A lone phenylalanine stands out among the lysines of this site on the OmpA-like domain-containing protein from Candidatus Mesenet. The binder was a nanobody. All structures and outcomes described here were predicted by computation, and none was measured.

Target sequence: MKNMSPMPHNNQKLWKIYFSCDKSEITDENKSRLLDIVEFLQINPDRVIKIIGHTDQCCVSNGRNKKKYNFILGKRRADAIKEYIINCNQSLKYRIYTESKGESEPEIIGTGEKAWSKNRRVVVVVS

Starting nanobody: EVQLVESGGGLVQAGGSLRLSCVASGITISNDFMAWYRQPPGNERDWVATILDDETFYADSVKGRFTVSRDNAKNTLYLQMNSLEPEDTATYYCWDQDRNIWGQGTLVTVSS

Predicted structure:
Amino acid sequence: MKNMSPMPHNNQKLWKIYFSCDKSEITDENKSRLLDIVEFLQINPDRVIKIIGHTDQCCVSNGRNKKKYNFILGKRRADAIKEYIINCNQSLKYRIYTESKGESEPEIIGTGEKAWSKNRRVVVVVS
Amino acid sequence: EVQLVESGGGLVQAGGSLRLSCVASGITISNDFMAWYRQPPGNERDWVATILDDETFYADSVKGRFTVSRDNAKNTLYLQMNSLEPEDTATYYCWDQDRNIWGQGTLVTVSS
Repeated sequence: MKNMSPMPHNNQKLWKIYFSCDKSEITDENKSRLLDIVEFLQINPDRVIKIIGHTDQCCVSNGRNKKKYNFILGKRRADAIKEYIINCNQSLKYRIYTESKGESEPEIIGTGEKAWSKNRRVVVVVS
Repeated sequence: EVQLVESGGGLVQAGGSLRLSCVASGITISNDFMAWYRQPPGNERDWVATILDDETFYADSVKGRFTVSRDNAKNTLYLQMNSLEPEDTATYYCWDQDRNIWGQGTLVTVSS
């Protein structure tokens, strides 16, 4: 992705990691971003991170089943990120919190792949 | 008037238990995506637990100690908190995610 969202240099550090539809696997493309997070935590021993899983609203099912499915998928994405980081350095285990928002907090509001591809994400936020 | 009202908070010694309640009025929560969050003093609000239908989900920090449940006849969401630790000290909030309605919170203080 070109022209990343500007980040406040003195306030909030965050990373975004994108996923294919229905996938929660860590890809080789994502690994470099995850190693940056590991390095950040090692350099900043008093900081913790929150990993928030998100999904798009594109779904084969509707209503309650869609919300439930997407909550679980968001949690799996967040947990996959946590597990990768912990495997790199076990001492980070208690500095990483995960949660899922499922489909409820889209980055881009809309229908279609243009919006959905931006919403299939994990957001890692420094607390 | 629609609201969520938490209760059951208080002061408890480490190792103790509390049961929080969240009573809904003006809406029926039996089919809603419900959650508990907590805000430790001076910190951001953190996710604790979620219930949708019969499925429950927990933050790693509370797994095995906390149980979320719902009593549809009483239109009430519960959080059973066992083996409490000082790190569990926070204001606990009930959230109806489908309607985006928060309760006012109930304070839990765990002393050593």

In the starting model, binder W47, T50 and F57 surrounded that phenylalanine, target F71. Binder D46, D53, E55, D60 and D98 formed salt bridges with target K50, R64, K68, K82 and K67, respectively. Each round changed the baseline, meaning the best binder so far, and was compared with it.

## Round 1: positions 52 and 55

The changes were L to W at position 52 and E to N at position 55, both in CDR2. Each old residue lay against target K68, and the glutamate also paired with its charge. The variant was predicted to bind more weakly than the baseline.

No reliable pose emerged. The bulky indole, the missing charge or both may have been responsible.

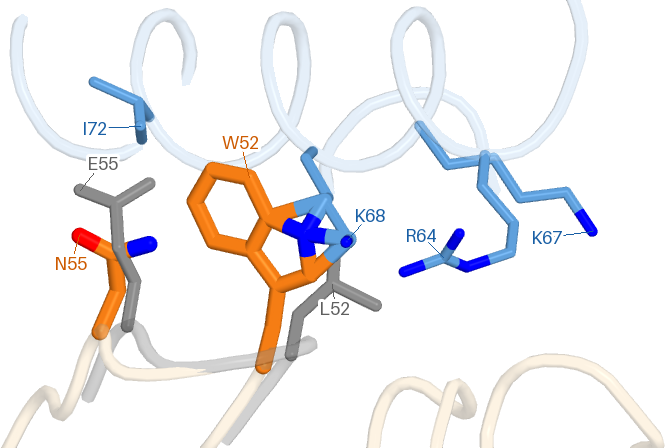
L to W at position 52 and E to N at position 55, with old side chains gray, new ones orange, and target R64, K67, K68 and I72 blue. Only one of the repeated predictions is pictured each time, with dashes for its possible hydrogen bonds; the description keeps to bonds found in a majority of the models.

## Round 2: positions 55 and 97

E to D at position 55 shortened the acid paired with target K68, while Q to K at position 97 replaced a CDR3 residue that grazed target K101 and S104. Together, they compromised predicted affinity.

The binder could not be placed with confidence. Aspartate may have lacked reach, or the new lysine may have been repelled by target K101.

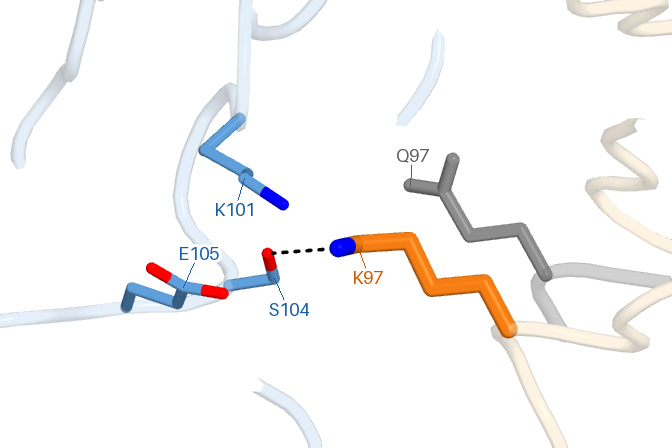
Q to K at position 97, with target K101, S104 and E105.

## Round 3: positions 33 and 50

F to P at position 33 replaced a CDR1 ring resting on target K67, and T to S at position 50 trimmed a residue touching target F71. The pair appeared to disfavor binding in the prediction.

The pose was uncertain. Both changes removed nonpolar surface, and proline could also have distorted the backbone.

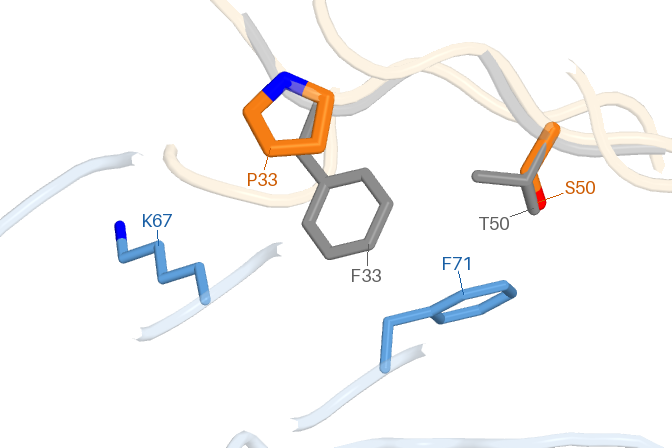
F to P at position 33 and T to S at position 50, overlaid on the earlier pose with target K67 and F71.

## Round 4: position 52

L to R at position 52 put a charged side chain where leucine had leaned on target K68. Computed binding was weakened relative to the baseline.

The model settled on no dependable arrangement. A positive charge near target R64, K67 and K68 was plausibly unwelcome, though losing leucine's shape may also have mattered.

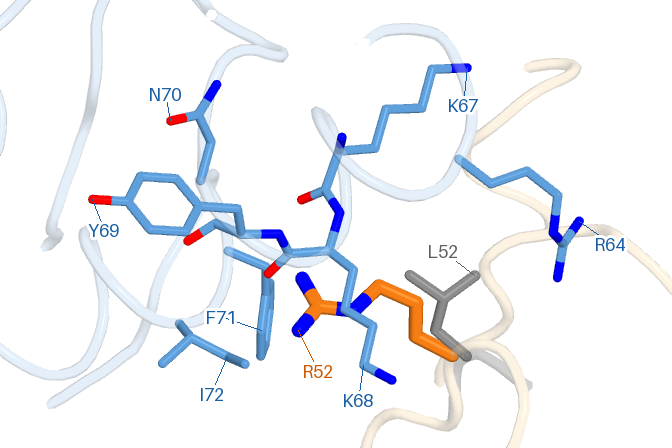
L to R at position 52, overlaid on the earlier pose with target residues including R64, K67, K68 and F71.

## Round 5: position 97

Q to F at position 97 exchanged a polar residue, in slight contact with target K101 and S104, for an aromatic one. The predicted result was a loss in binding, so the starting design remained the baseline.

With no trustworthy pose, contacts could not explain the result. One possibility is that this spot suited a side chain with some polar character.

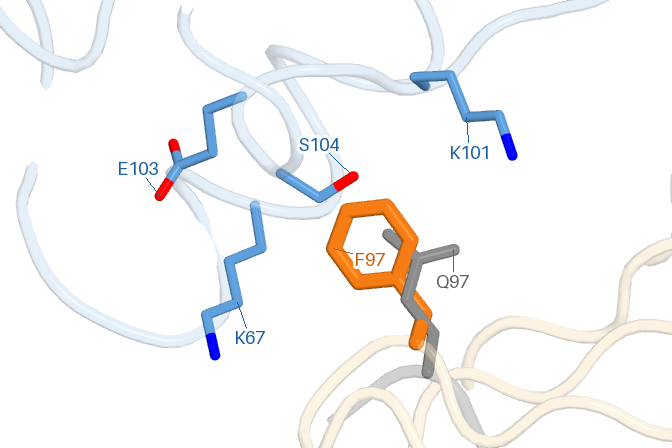
Q to F at position 97, with target K67, K101, E103 and S104.

## Round 6: positions 58 and 100

Y to E at position 58 came with N to K at position 100. The tyrosine had brushed target K75, and the asparagine had no consistent contact. The variant was expected to bind more strongly and became the baseline.

Binder E58 made no lasting contact, but binder K100 hydrogen-bonded to the backbone of target S104, against which binder Q97 now packed. Better anchoring of CDR3 was a plausible reason, although neither change was tested alone here.

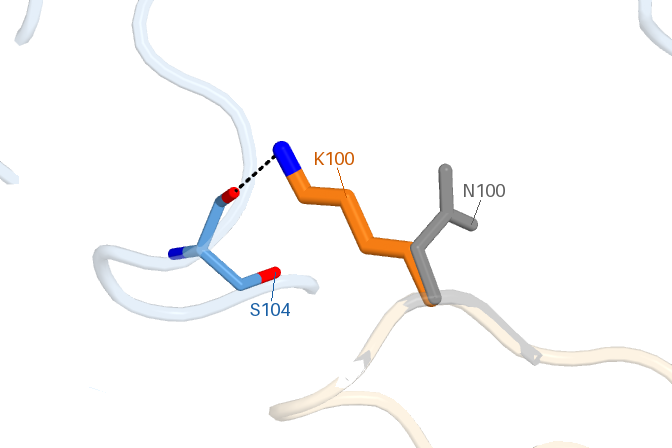
N to K at position 100, with target S104 and the earlier binder overlaid on the variant's pose.

## Round 7: position 97

Q to W at position 97 enlarged the residue lying against target S104. Introduced into the binder, it improved predicted affinity and was kept.

The tryptophan spanned target F71, K101 and S104. Binder L52 gained contact with target F71 as binder F33 lost it, and binder K100 lost its hydrogen bond. Broader packing probably helped. Phenylalanine's earlier loss could reflect its smaller, wholly nonpolar ring, or the absence of the round 6 changes.

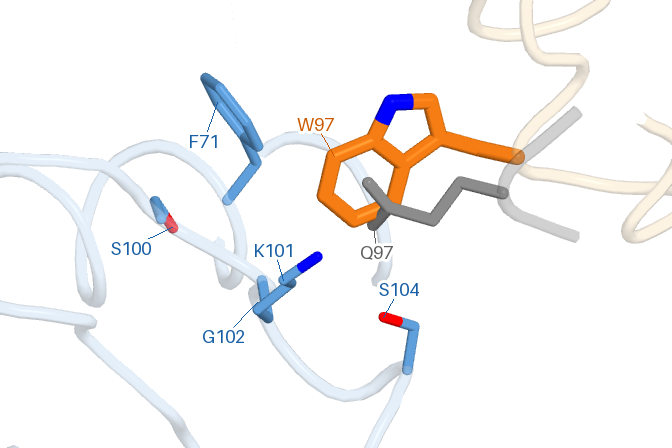
Q to W at position 97, with target F71, S100, K101, G102 and S104.

## Round 8: positions 31 and 97

N to I at position 31 replaced a residue with a backbone hydrogen bond to target R64. W to Y at position 97 reduced the ring covering target F71, K101 and S104. Taken together, they appeared to favor modelled binding, and both were carried forward.

Binder I31 had no stable contact, and binder Y97 only skimmed the target. Elsewhere, binder F33 regained target F71, binder Y37 hydrogen-bonded to target E99, and binder R45 made a backbone hydrogen bond with target K50. The benefit may have come from better overall seating.

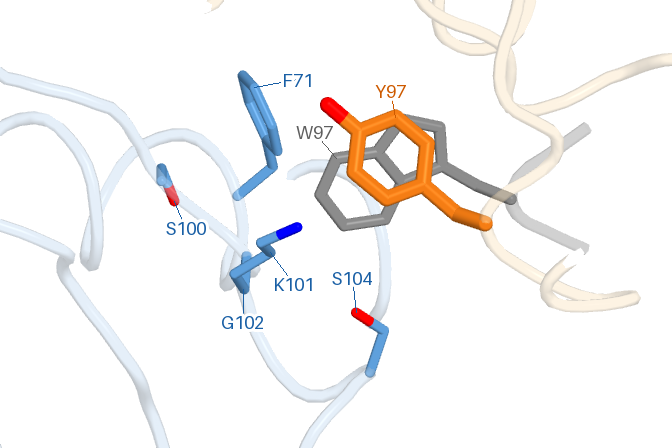
W to Y at position 97, with target F71, S100, K101, G102 and S104.

## Round 9: positions 97 and 100

Y to E at position 97 removed a ring lightly touching target F71, S100, K101 and S104. K to N at position 100 removed a lysine that was again bonded to the target S104 backbone. Predicted binding was greatly weakened relative to the baseline.

No credible pose was found. Losing both the ring and the lysine's reach may have unmoored CDR3.

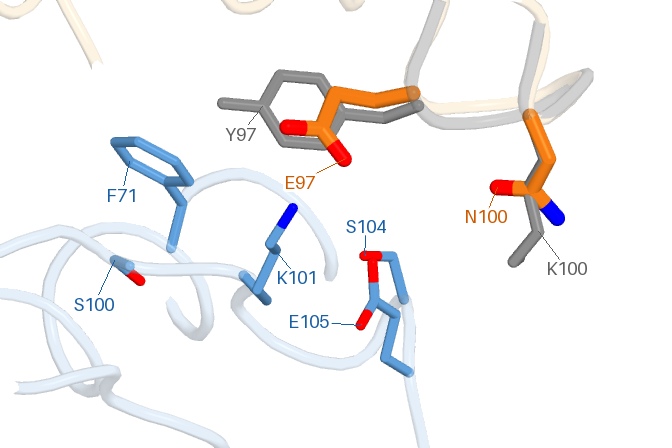
Y to E at position 97 and K to N at position 100, overlaid on the earlier pose with target residues including F71, K101 and S104.

## Round 10: positions 33 and 100

F to S at position 33 took a ring away from target F71, while K to N at position 100 again replaced the partner of target S104. The prediction was a large loss in binding.

The binder's placement was unresolved. Two large losses sharing the lysine change suggested that it mattered, but each also removed an aromatic residue.

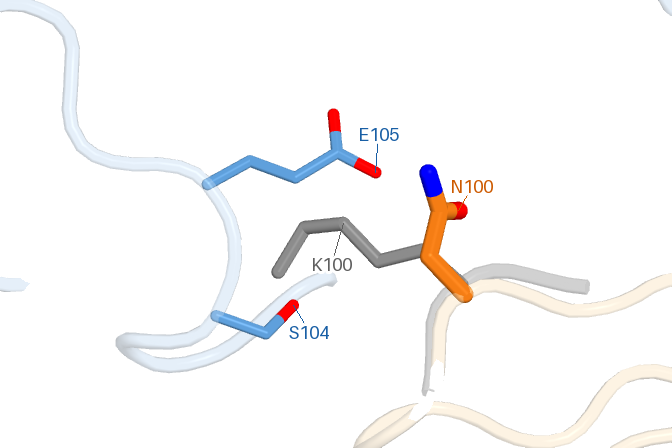
K to N at position 100, overlaid on the earlier pose with target S104 and E105.

## Round 11: positions 52 and 54

L to M at position 52 altered a residue packed against target K68 and F71, and D to E at position 54 lengthened one just reaching target K68. The variant was predicted to bind less strongly than the baseline.

The pose shifted. Binder M52 met target K68 and I72, and binder D53 gained a salt bridge to that lysine, but the framework hydrogen bonds to target E99 and K50 disappeared. The new contacts apparently did not make up for those lost.

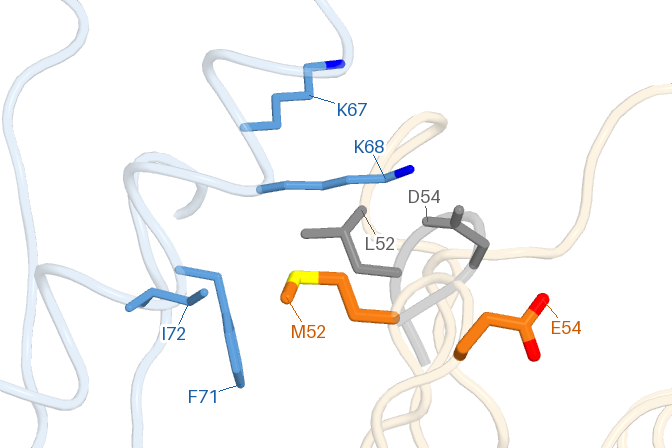
L to M at position 52 and D to E at position 54, with target K67, K68, F71 and I72.

## Round 12: positions 55 and 57

E to L at position 55 removed the acid paired with target K68, and F to V at position 57 shrank a residue resting on target F71 and I72. Computed affinity improved, and this variant replaced the round 8 design as the baseline.

Binder L55 packed against target K68 and I72, and binder V57 held target F71, though binder L52 no longer did. Lysine has a long hydrocarbon stem, so a good nonpolar fit may have outweighed the salt bridge.

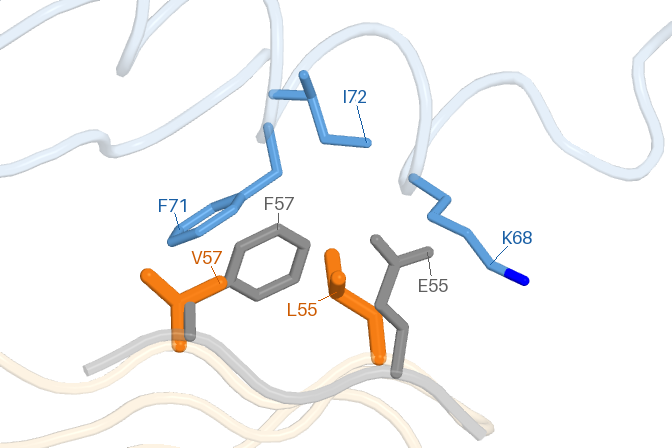
E to L at position 55 and F to V at position 57, with target K68, F71 and I72.

## Round 13: positions 55 and 97

L to Q at position 55 put a polar residue where leucine met target K68 and I72. Y to S at position 97 removed a ring now lying on target S104. In the model, the pair appeared to disfavor binding.

Binder Q55 retained only target K68, binder S97 had no persistent contact, and binder F33 moved from target F71 to target K67 and K68. Thinner packing at either position could explain the decline.

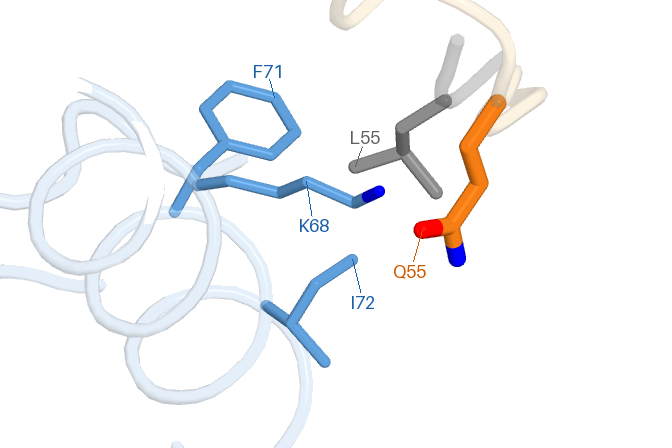
L to Q at position 55, with target K68, F71 and I72.

## Round 14: positions 57 and 95

V to I at position 57 enlarged a neighbor of target F71, while W to N at position 95 replaced a residue at the fringe of target K101 and E105. Predicted binding fell far below the baseline.

Binder I57 still touched target F71, binder N95 made no regular contact, and binder Y37 lost its bond to target E99. These modest differences hardly explained so large a drop. The tryptophan may have supported the binder's own structure, or isoleucine may have crowded its neighbors.

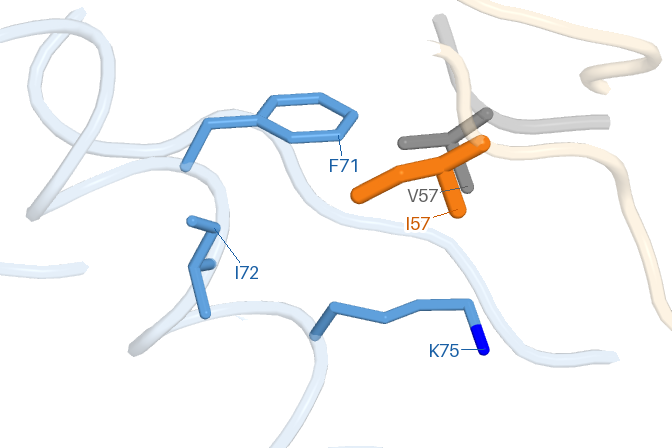
V to I at position 57, with target F71, I72 and K75.

## Round 15: positions 33 and 55

F to Y at position 33 added a hydroxyl to the ring on target F71, and L to Q at position 55 again replaced the leucine on target K68 and I72. The computed outcome was a loss in binding.

Binder Y33 contacted target K67 and F71, while binder Q55 again missed target I72. That recurring gap was a likely contributor, but a cost from the hydroxyl could not be excluded.

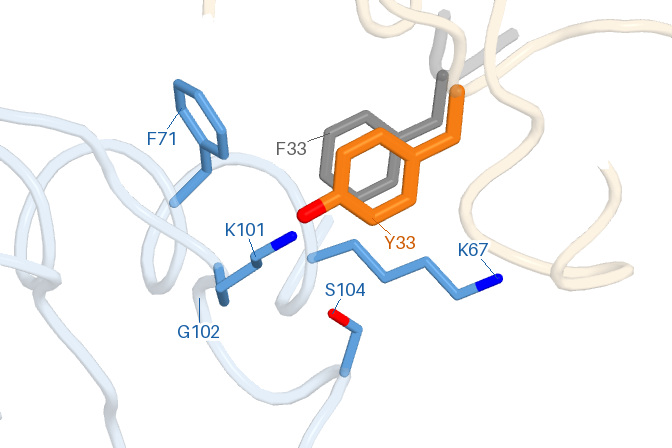
F to Y at position 33, with target K67, F71, K101, G102 and S104.

## Round 16: position 58

E to Y at position 58 restored the original residue in place of a glutamate that had no sustained target contact. The variant was predicted to bind more strongly and became the baseline.

The tyrosine had no sustained contact either, but binder D60 gained a salt bridge with target K82, suggesting an indirect effect. This also hinted that the round 6 gain had come from the lysine.

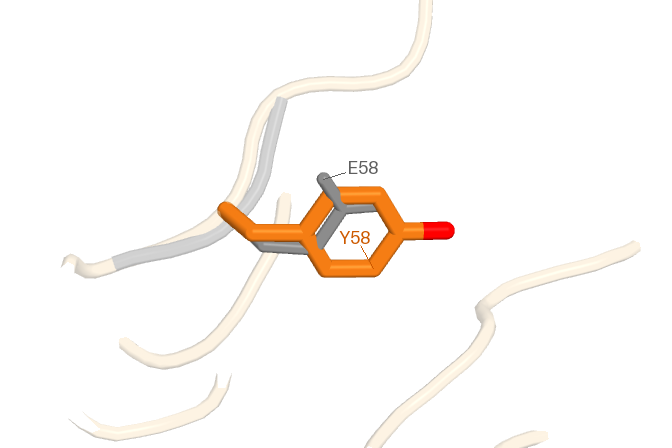
E to Y at position 58, with no target residue near enough to be drawn.

## Round 17: position 57

V to F at position 57 put the original ring back where valine touched target F71. It severely compromised predicted affinity and was not kept.

Binder F57 covered target F71 and I72, and binder L52 regained target F71, but binder L55 lost target I72. The ring probably competed with that leucine for space.

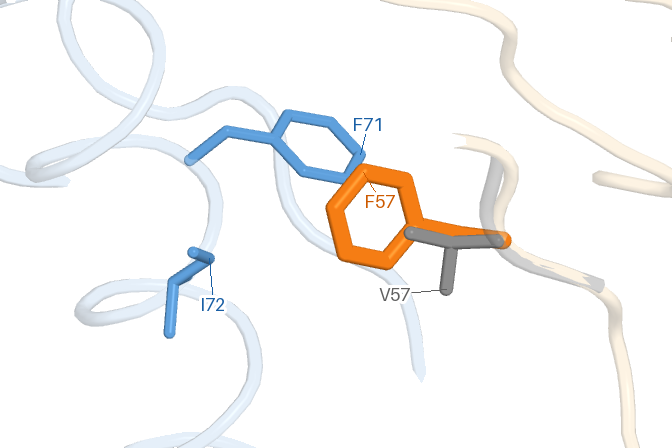
V to F at position 57, with target F71 and I72.

## The resulting design and the target's preferences

The best design came from round 16 and was predicted to bind far better than the start, with a confidently modelled interface. It carried N to I at position 31, E to L at position 55, F to V at position 57, Q to Y at position 97 and N to K at position 100.

Final nanobody: EVQLVESGGGLVQAGGSLRLSCVASGITISIDFMAWYRQPPGNERDWVATILDDLTVYADSVKGRFTVSRDNAKNTLYLQMNSLEPEDTATYYCWDYDRKIWGQGTLVTVSS

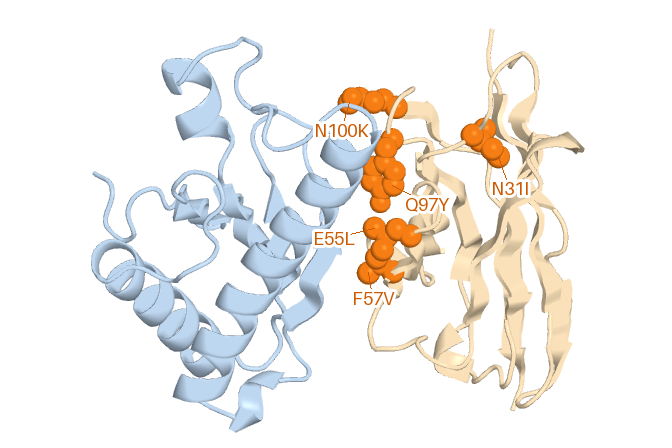
The whole final complex, with the target pale blue, the binder pale orange and side chains that differ from the start as orange spheres.

The predictions favored closely fitted packing on the target helix bearing K67, K68, F71 and I72, supplied by binder F33, T50, L52, L55 and V57. The clearest preference was for a small valine over phenylalanine at position 57 when leucine occupied position 55. At target S104, they favored an aromatic residue with a polar group at binder position 97, along with a lysine at position 100 long enough to reach the backbone.

Around this core, the favored model paired binder D46, D54, D60 and D98 with target K50, K68, K82 and K67, respectively. Binder Y37 hydrogen-bonded to target E99 and K101, and binder W47 lay on target K75 and E99. Tyrosine was preferred to glutamate at binder position 58 despite lacking steady contact.

The predictions argued against arginine at binder position 52 and a bulky ring beside binder L55. Less certainly, because these changes came in pairs, they also discouraged glutamine at position 55, serine or a charge at position 97, and replacing binder F33, W95 or K100.